# Side-chain replacements in a minibinder for a Clostridium protein

The target was a pyridoxamine 5'-phosphate oxidase family protein from a Clostridium species.

Target sequence: MNRQEYDRAASFWTSRESELKRMEPGQLLSKMEEFLTSHNTCALATGSGSFVRCTPLEYEYFRGRMWILTEGGLKFAALRDNSRVSAAVYEPYTGFDSMKGIQITGTAQVAEPGSREFKEYQIHRKEKEGEGAMIPQGLYLLVIHPEKMEGVFGEFLELGYSVRQTVEM

Starting binder sequence: MLDIDEVVEEALEIAEELRDKNKRLREVTIGDFDVVIYASDDDIDLLVYDDDDNVYFFRRDDDDVYFVYADDDDDDR

The predicted pose of the binder on its target:
């Protein structure tokens, strides 16, 4: 493939956005957040130059951000030089009509112990699990700040919408 | 100088603006406090940070505003 062919393939969805039957922005945002809140596993893509990692991680989604506790790993070699990330949350494929998935584009922040984000996470844990909830020592907290969410939901066709929907955050 | 109750009231107005624009999250400085404002369809969460990074968490559920949590940053150092 030459450069023009790559560009044409890359723009397949964006070149067709004016033809999409769109869900109302507020309704769409709520449905995407419901999906993220009801799931607990993502694939986090990190990269710097030619170095690329795709890491399955447990997450929580609350207050507009994706929160990940992690022991470490090669994703930190990418994050050292590049905070741009993508996270995918999806269900196993069982057919086009039942597809459910979201691709998040944004940035990752490493929240230090004693930081505001770390305190916010501790408050969340205590609300959810009670006053005795503790964050295990030796873990890093990643905070993913979404800039864009792109969803594909087969059920949207039955509601009269295109299966692909996009929210800018 | 705004006190924390006045900061909360101003932050709640900003949260309503977020809802009107179909936005969820804003970080803003109000008086001497930094505030993380999250406005969903159902709730508004406010994390109010003072100069020492002590956090005061407020939530509005329907029309009721209530204090949820406070933390003293000196104990975390």

All complexes described here were modeled, and every binding outcome is a prediction drawn from those models rather than a measurement.

## Mutant 1: p.Phe67Leu

The replacement p.Phe67Leu was predicted to improve binding. Neither side chain at this position in the binder's fifth strand made a lasting contact with the target. Elsewhere, binder Val55 shifted its packing from target Ile123 to Lys119, and binder Tyr69 lost a hydrogen bond to target Lys126. The smaller leucine may have let the sheet settle differently, but the contacts did not explain the gain. This mutant became the working design.

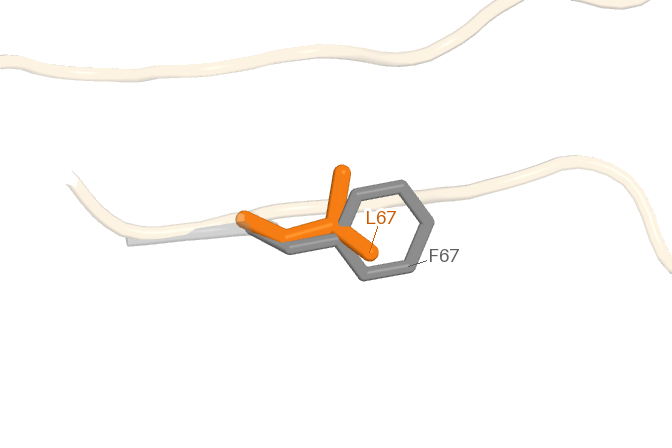
The site of p.Phe67Leu, with the old side chain gray and the new one orange; target residues, blue in the close-ups, are too distant to be drawn here. The close-ups each come from a single predicted structure, whose polar contacts are dashed; the discussion ignores those that don't recur across predictions.

## Mutant 2: p.Asn22Gly and p.Lys23Leu

Together, p.Asn22Gly and p.Lys23Leu were disfavored by the calculation. In this binder loop, Asn22 had rested against Pro25 and Gly26 of a target helix, while Lys23 had hydrogen-bonded to the backbone of target Glu168 and Met169. Glycine only grazed the helix, and leucine, with no side-chain donor, found no regular partner. Either loss could have been responsible, and neither replacement was kept.

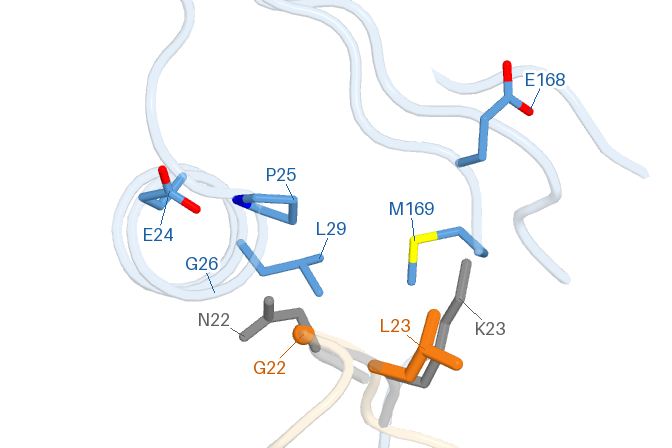
The p.Asn22Gly and p.Lys23Leu replacements near target Pro25, Gly26, Leu29, Glu168 and Met169.

## Mutant 3: p.Arg24Glu and p.Val68Ile

Predicted affinity decreased sharply with p.Arg24Glu and p.Val68Ile. The binder's loop residue Arg24 had lain against target Leu29 and Glu33, hydrogen-bonding to Ser30 and forming a salt bridge with Glu33. Glutamate still touched Leu29 but put a negative charge beside Glu33. The hydrogen bonds from binder Tyr38 to target Glu33 and from binder Asp41 to target Ser30 also disappeared.

Binder position 68, in the fifth strand, only brushed target Glu127 with either side chain. The charge reversal was therefore the likelier cause, though this pair alone could not establish it. The working design stood.

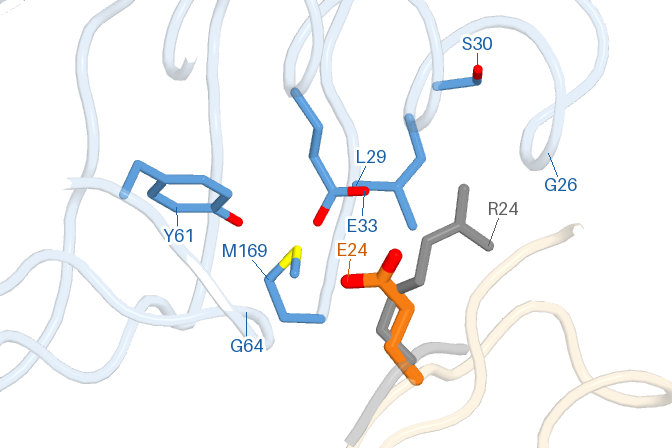
The p.Arg24Glu replacement beside target Leu29, Ser30 and Glu33.

## Mutant 4: p.Val68Ile

On its own, p.Val68Ile left predicted affinity essentially unchanged. Isoleucine, like valine a branched residue suited to strands, remained at the edge of contact with target Glu127, and binder Val55 regained its packing on target Ile123. The replacement was not kept, but its neutrality pointed to p.Arg24Glu as the source of the large loss in mutant 3.

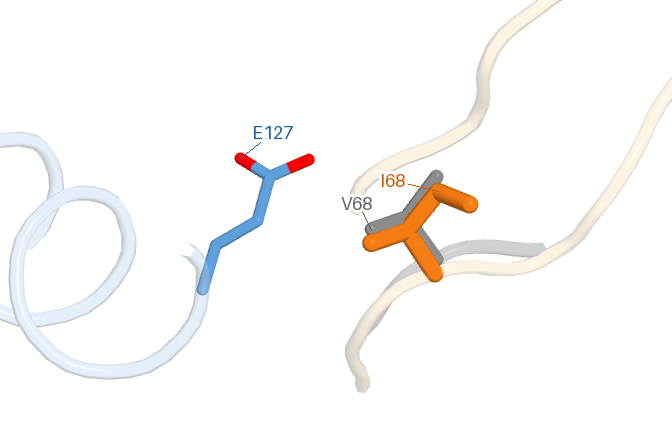
The p.Val68Ile replacement with target Glu127.

## Mutant 5: p.Asn22Leu

By the model, p.Asn22Leu made the binder much less likely to bind. Leucine kept the loop's contact with target Pro25 but lost that with Gly26, and the neighboring binder Lys23 no longer hydrogen-bonded to the backbone of target Glu168. Asparagine adopts turn conformations that are awkward for leucine, so it may have helped shape the loop. That would also fit the milder loss in mutant 2, where flexible glycine occupied this position. Asn22 was retained.

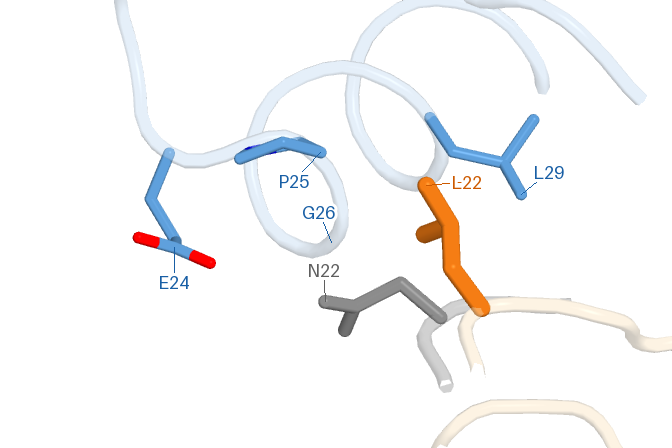
The p.Asn22Leu replacement near target Glu24, Pro25, Gly26 and Leu29.

## Mutant 6: p.Glu27Tyr and p.Val36Glu

The calculation favored the combination of p.Glu27Tyr and p.Val36Glu. In the binder's first strand, Glu27 had sat near the like charge of target Glu117; tyrosine removed that pairing and hydrogen-bonded to target Arg65. In the second strand, Val36 had scarcely reached Arg65, whereas glutamate formed salt bridges with both target Arg63 and Arg65, despite lying close to target Glu120.

In effect, the binder gave up a negative charge beside an acid and gained one beside arginines. Both changes made chemical sense, and this mutant could not divide the credit. Both joined Leu67 in the working design.

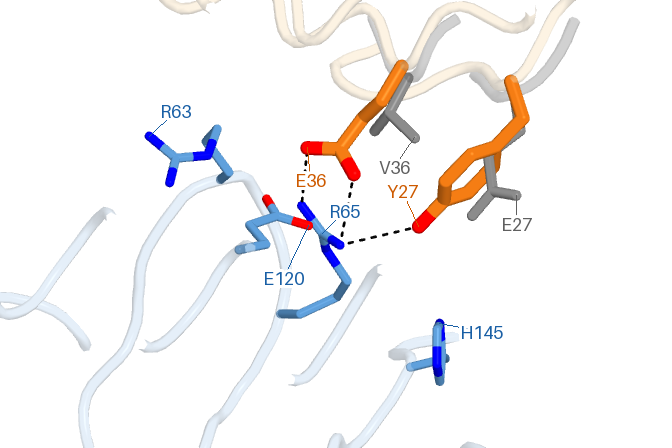
The p.Glu27Tyr and p.Val36Glu replacements with target Arg63, Arg65, Glu120 and His145.

## Mutant 7: p.Glu36Tyr

The replacement p.Glu36Tyr was predicted to impair binding severely. Tyrosine exchanged the salt bridges with target Arg63 and Arg65 for a hydrogen bond to target Glu117, and binder Tyr27 lost its own bond to Arg65. A bulky, neutral ring apparently could not substitute for the carboxylate, and it may also have disturbed its neighbor on the adjacent strand. Glu36 stayed.

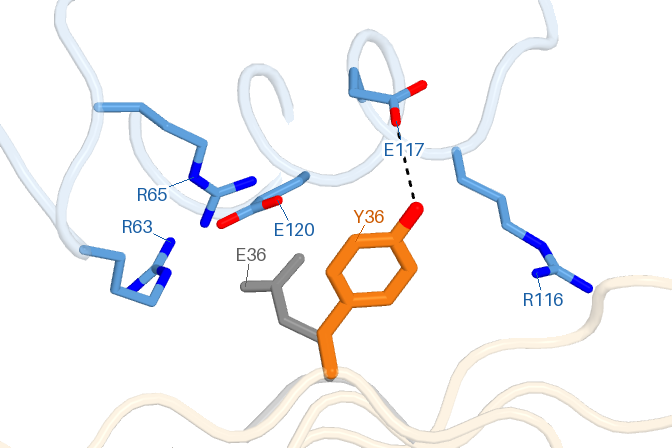
The p.Glu36Tyr replacement among target Arg63, Arg65, Arg116, Glu117 and Glu120.

## Mutant 8: p.Asp41Glu

With p.Asp41Glu, the binder was about as likely to bind as before, by the model. Aspartate in this binder loop had hydrogen-bonded to target Ser30, and glutamate did the same. The loop seemed to have room for the extra methylene group but gained no new partner from it, and the working design kept Asp41.

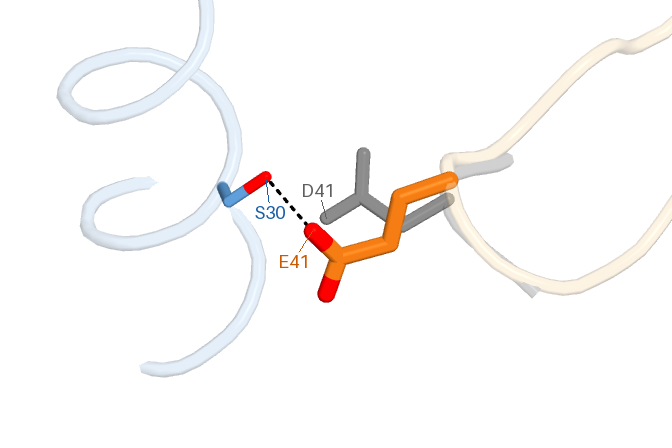
The p.Asp41Glu replacement next to target Ser30.

## Mutant 9: p.Leu47Phe

The calculation neither favored nor disfavored p.Leu47Phe. From the binder's third strand, phenylalanine lay against target Arg63 and Glu120 just as leucine had. Binder Tyr69 gained packing on target Lys119, but binder Glu36 lost its salt bridge to target Arg63, and binder Tyr38 lost its hydrogen bond to target Glu33 and its contact with Gly64. The ring seemed to be accommodated by rearrangement without net benefit, so Leu47 remained.

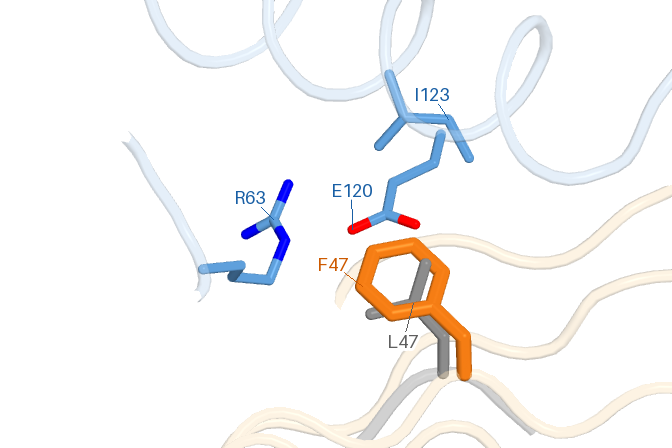
The p.Leu47Phe replacement with target Arg63, Glu120 and Ile123.

## Mutant 10: p.Tyr38Trp and p.Asp71Pro

Predicted affinity held roughly steady with p.Tyr38Trp and p.Asp71Pro. In the binder's second strand, tryptophan preserved the packing on target Arg63 and Gly64 but not tyrosine's hydrogen bond to Glu33. Proline, in a binder loop, gave up aspartate's salt bridge with target Lys119.

Elsewhere, binder Tyr49 gained a hydrogen bond to the backbone of target Arg116, binder Val55 moved from target Lys119 to Ile123, and binder Lys23 let go of target Glu168. The lost polar contacts were presumably either minor or offset. Neither replacement was carried forward.

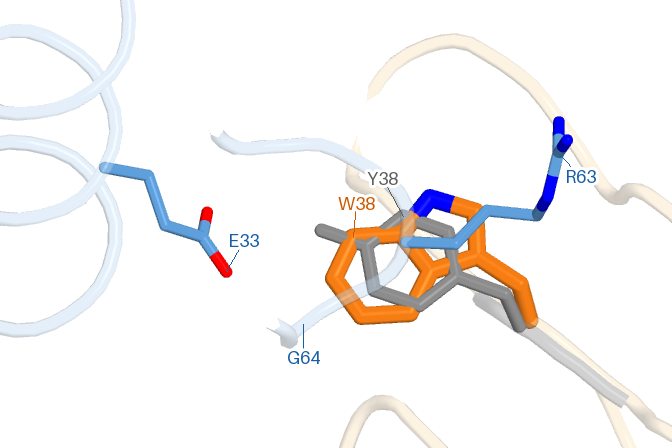
The p.Tyr38Trp replacement against target Glu33, Arg63 and Gly64.

## Mutant 11: p.Asp45Ser

The replacement p.Asp45Ser was predicted to have little effect on binding. Aspartate, in the binder's third strand, had packed against target Arg63 and formed a salt bridge with it; serine offered a hydrogen bond instead. Binder Val55 and Tyr69 gained contacts with target Ile123 and Lys119, respectively, while the binder loop from Asn22 to Arg24 lost some of its own. A charge here appeared dispensable, perhaps because binder Glu36 also paired with Arg63. Asp45 was left in place.

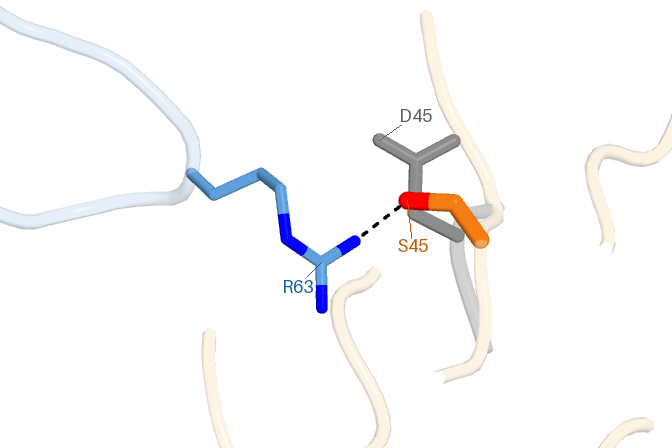
The p.Asp45Ser replacement beside target Arg63.

## Mutant 12: p.Arg24Glu and p.Val68Lys

The pair p.Arg24Glu and p.Val68Lys was strongly disfavored by the calculation. No reliable binding arrangement emerged, so the new side chains could not be assigned contacts. Binder Arg24 had engaged target Leu29, Ser30 and Glu33, whereas binder Val68 had hardly met target Glu127. Charge reversal beside Glu33 was again the probable cause, although a contribution from the lysine could not be excluded. Both replacements were discarded.

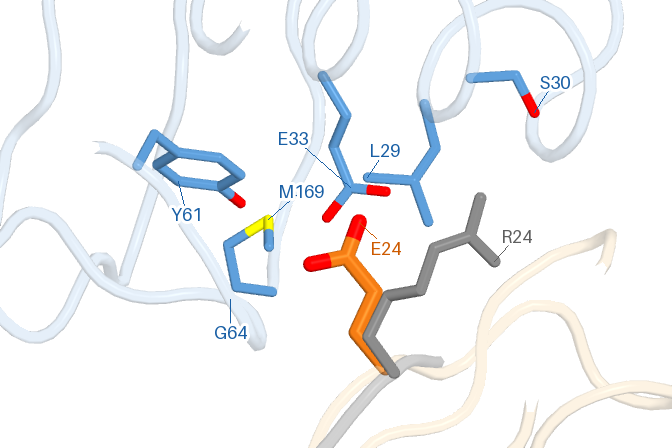
The p.Arg24Glu replacement, overlaid on the working design's pose, with target Leu29, Ser30 and Glu33.

## Mutant 13: p.Tyr49Phe

After p.Tyr49Phe, predicted affinity was much the same. Both rings at this position in the binder's third strand lay against target Arg116. Since phenylalanine lacks only the hydroxyl, the ring seemed to supply whatever this position contributed. The working design retained Tyr49.

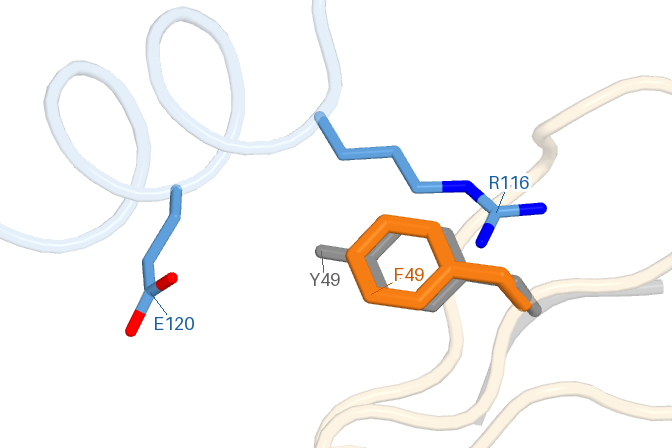
The p.Tyr49Phe replacement near target Arg116 and Glu120.

## Mutant 14: p.Leu25Gln and p.Asp34Glu

A binder carrying p.Leu25Gln and p.Asp34Glu was less likely to bind, by the model. In its first strand, Leu25 had packed on target Arg65; glutamine instead hydrogen-bonded to the backbone of target Arg63. In its second, Glu34 kept aspartate's salt bridge with target Arg116 but lost the accompanying packing.

Binder Tyr38 gained a bond to the backbone of target Gly64, while the links from binder Lys23 to target Glu168 and binder Glu36 to target Arg63 were lost. Those links had lapsed before without predicted cost, making reduced packing on the arginines a plausible explanation. Neither replacement could be singled out, and neither was kept.

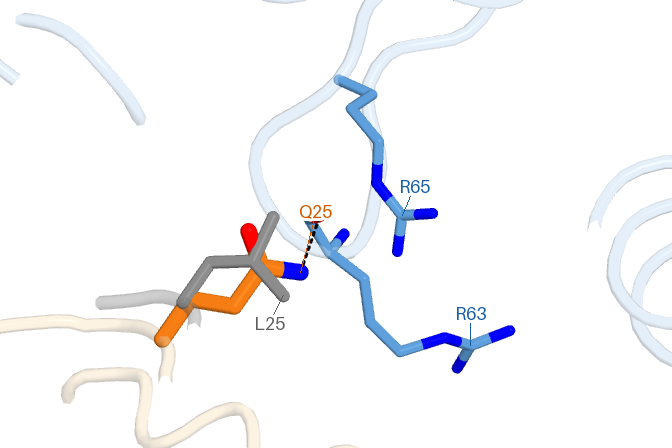
The p.Leu25Gln replacement with target Arg63 and Arg65.

## Mutant 15: p.Asp41Ala

The calculation was largely indifferent to p.Asp41Ala. Alanine could not maintain this binder loop's hydrogen bond to target Ser30 and only skimmed that residue. With glutamate also tolerated, the bond appeared to contribute little, perhaps because water could serve as well. The working design was unchanged.

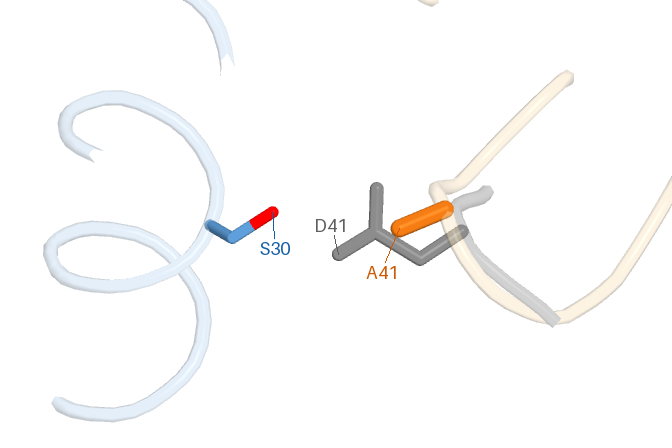
The p.Asp41Ala replacement next to target Ser30.

## Mutant 16: p.Glu36Ala

Predicted affinity decreased with p.Glu36Ala. Alanine made no persistent target contact, so the salt bridges to target Arg63 and Arg65 vanished, as did the hydrogen bonds from binder Arg24 to target Ser30 and binder Tyr38 to target Glu33. Relieving the like-charge pairing with target Glu120 evidently did not compensate. Since small alanine and bulky tyrosine were both disfavored, the carboxylate itself probably mattered, and Glu36 was kept.

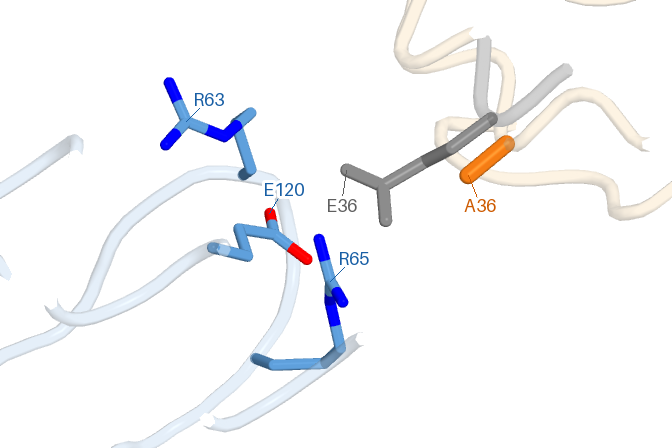
The p.Glu36Ala replacement with target Arg63, Arg65 and Glu120.

## The final design and what the predictions favored

The best design overall was mutant 6, carrying p.Phe67Leu, p.Glu27Tyr and p.Val36Glu. The calculation favored it by a wide margin over the starting binder, and its interface was modeled with confidence.

Final binder sequence: MLDIDEVVEEALEIAEELRDKNKRLRYVTIGDFDVEIYASDDDIDLLVYDDDDNVYFFRRDDDDVYLVYADDDDDDR

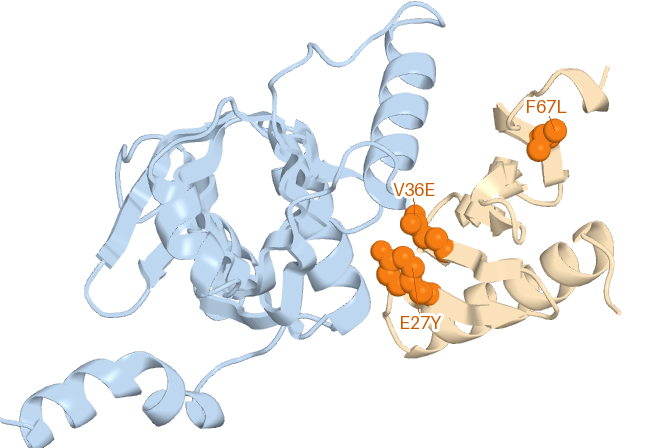
The whole final complex, with the target pale blue, the binder pale orange and the side chains that differ from the start as orange spheres.

The predictions favored charge matching at two places. Binder position 24 called for arginine, long enough to lie on target Leu29 while reaching Ser30 and Glu33. Binder position 36 called for glutamate facing target Arg63 and Arg65. Asparagine was preferred at binder position 22, against target Pro25 and Gly26, and leucine at 67, for reasons the contacts left unexplained.

Binder Lys23, Leu25, Tyr27 and Asp34 were changed only in pairs, so the case for each was less certain. They offered, respectively, a donor for the backbone of target Glu168, nonpolar packing on Arg65, a hydrogen bond to Arg65, and a short acid against Arg116. Binder positions 41, 45, 47 and 49 tolerated the alternatives tried without predicted gain. Binder Phe57 and Tyr69 covered target Ile123, but neither was varied.

The clearest things to avoid, according to the predictions, were an acid at binder position 24, leucine at 22, and loss of the acid at 36, especially to a bulky ring.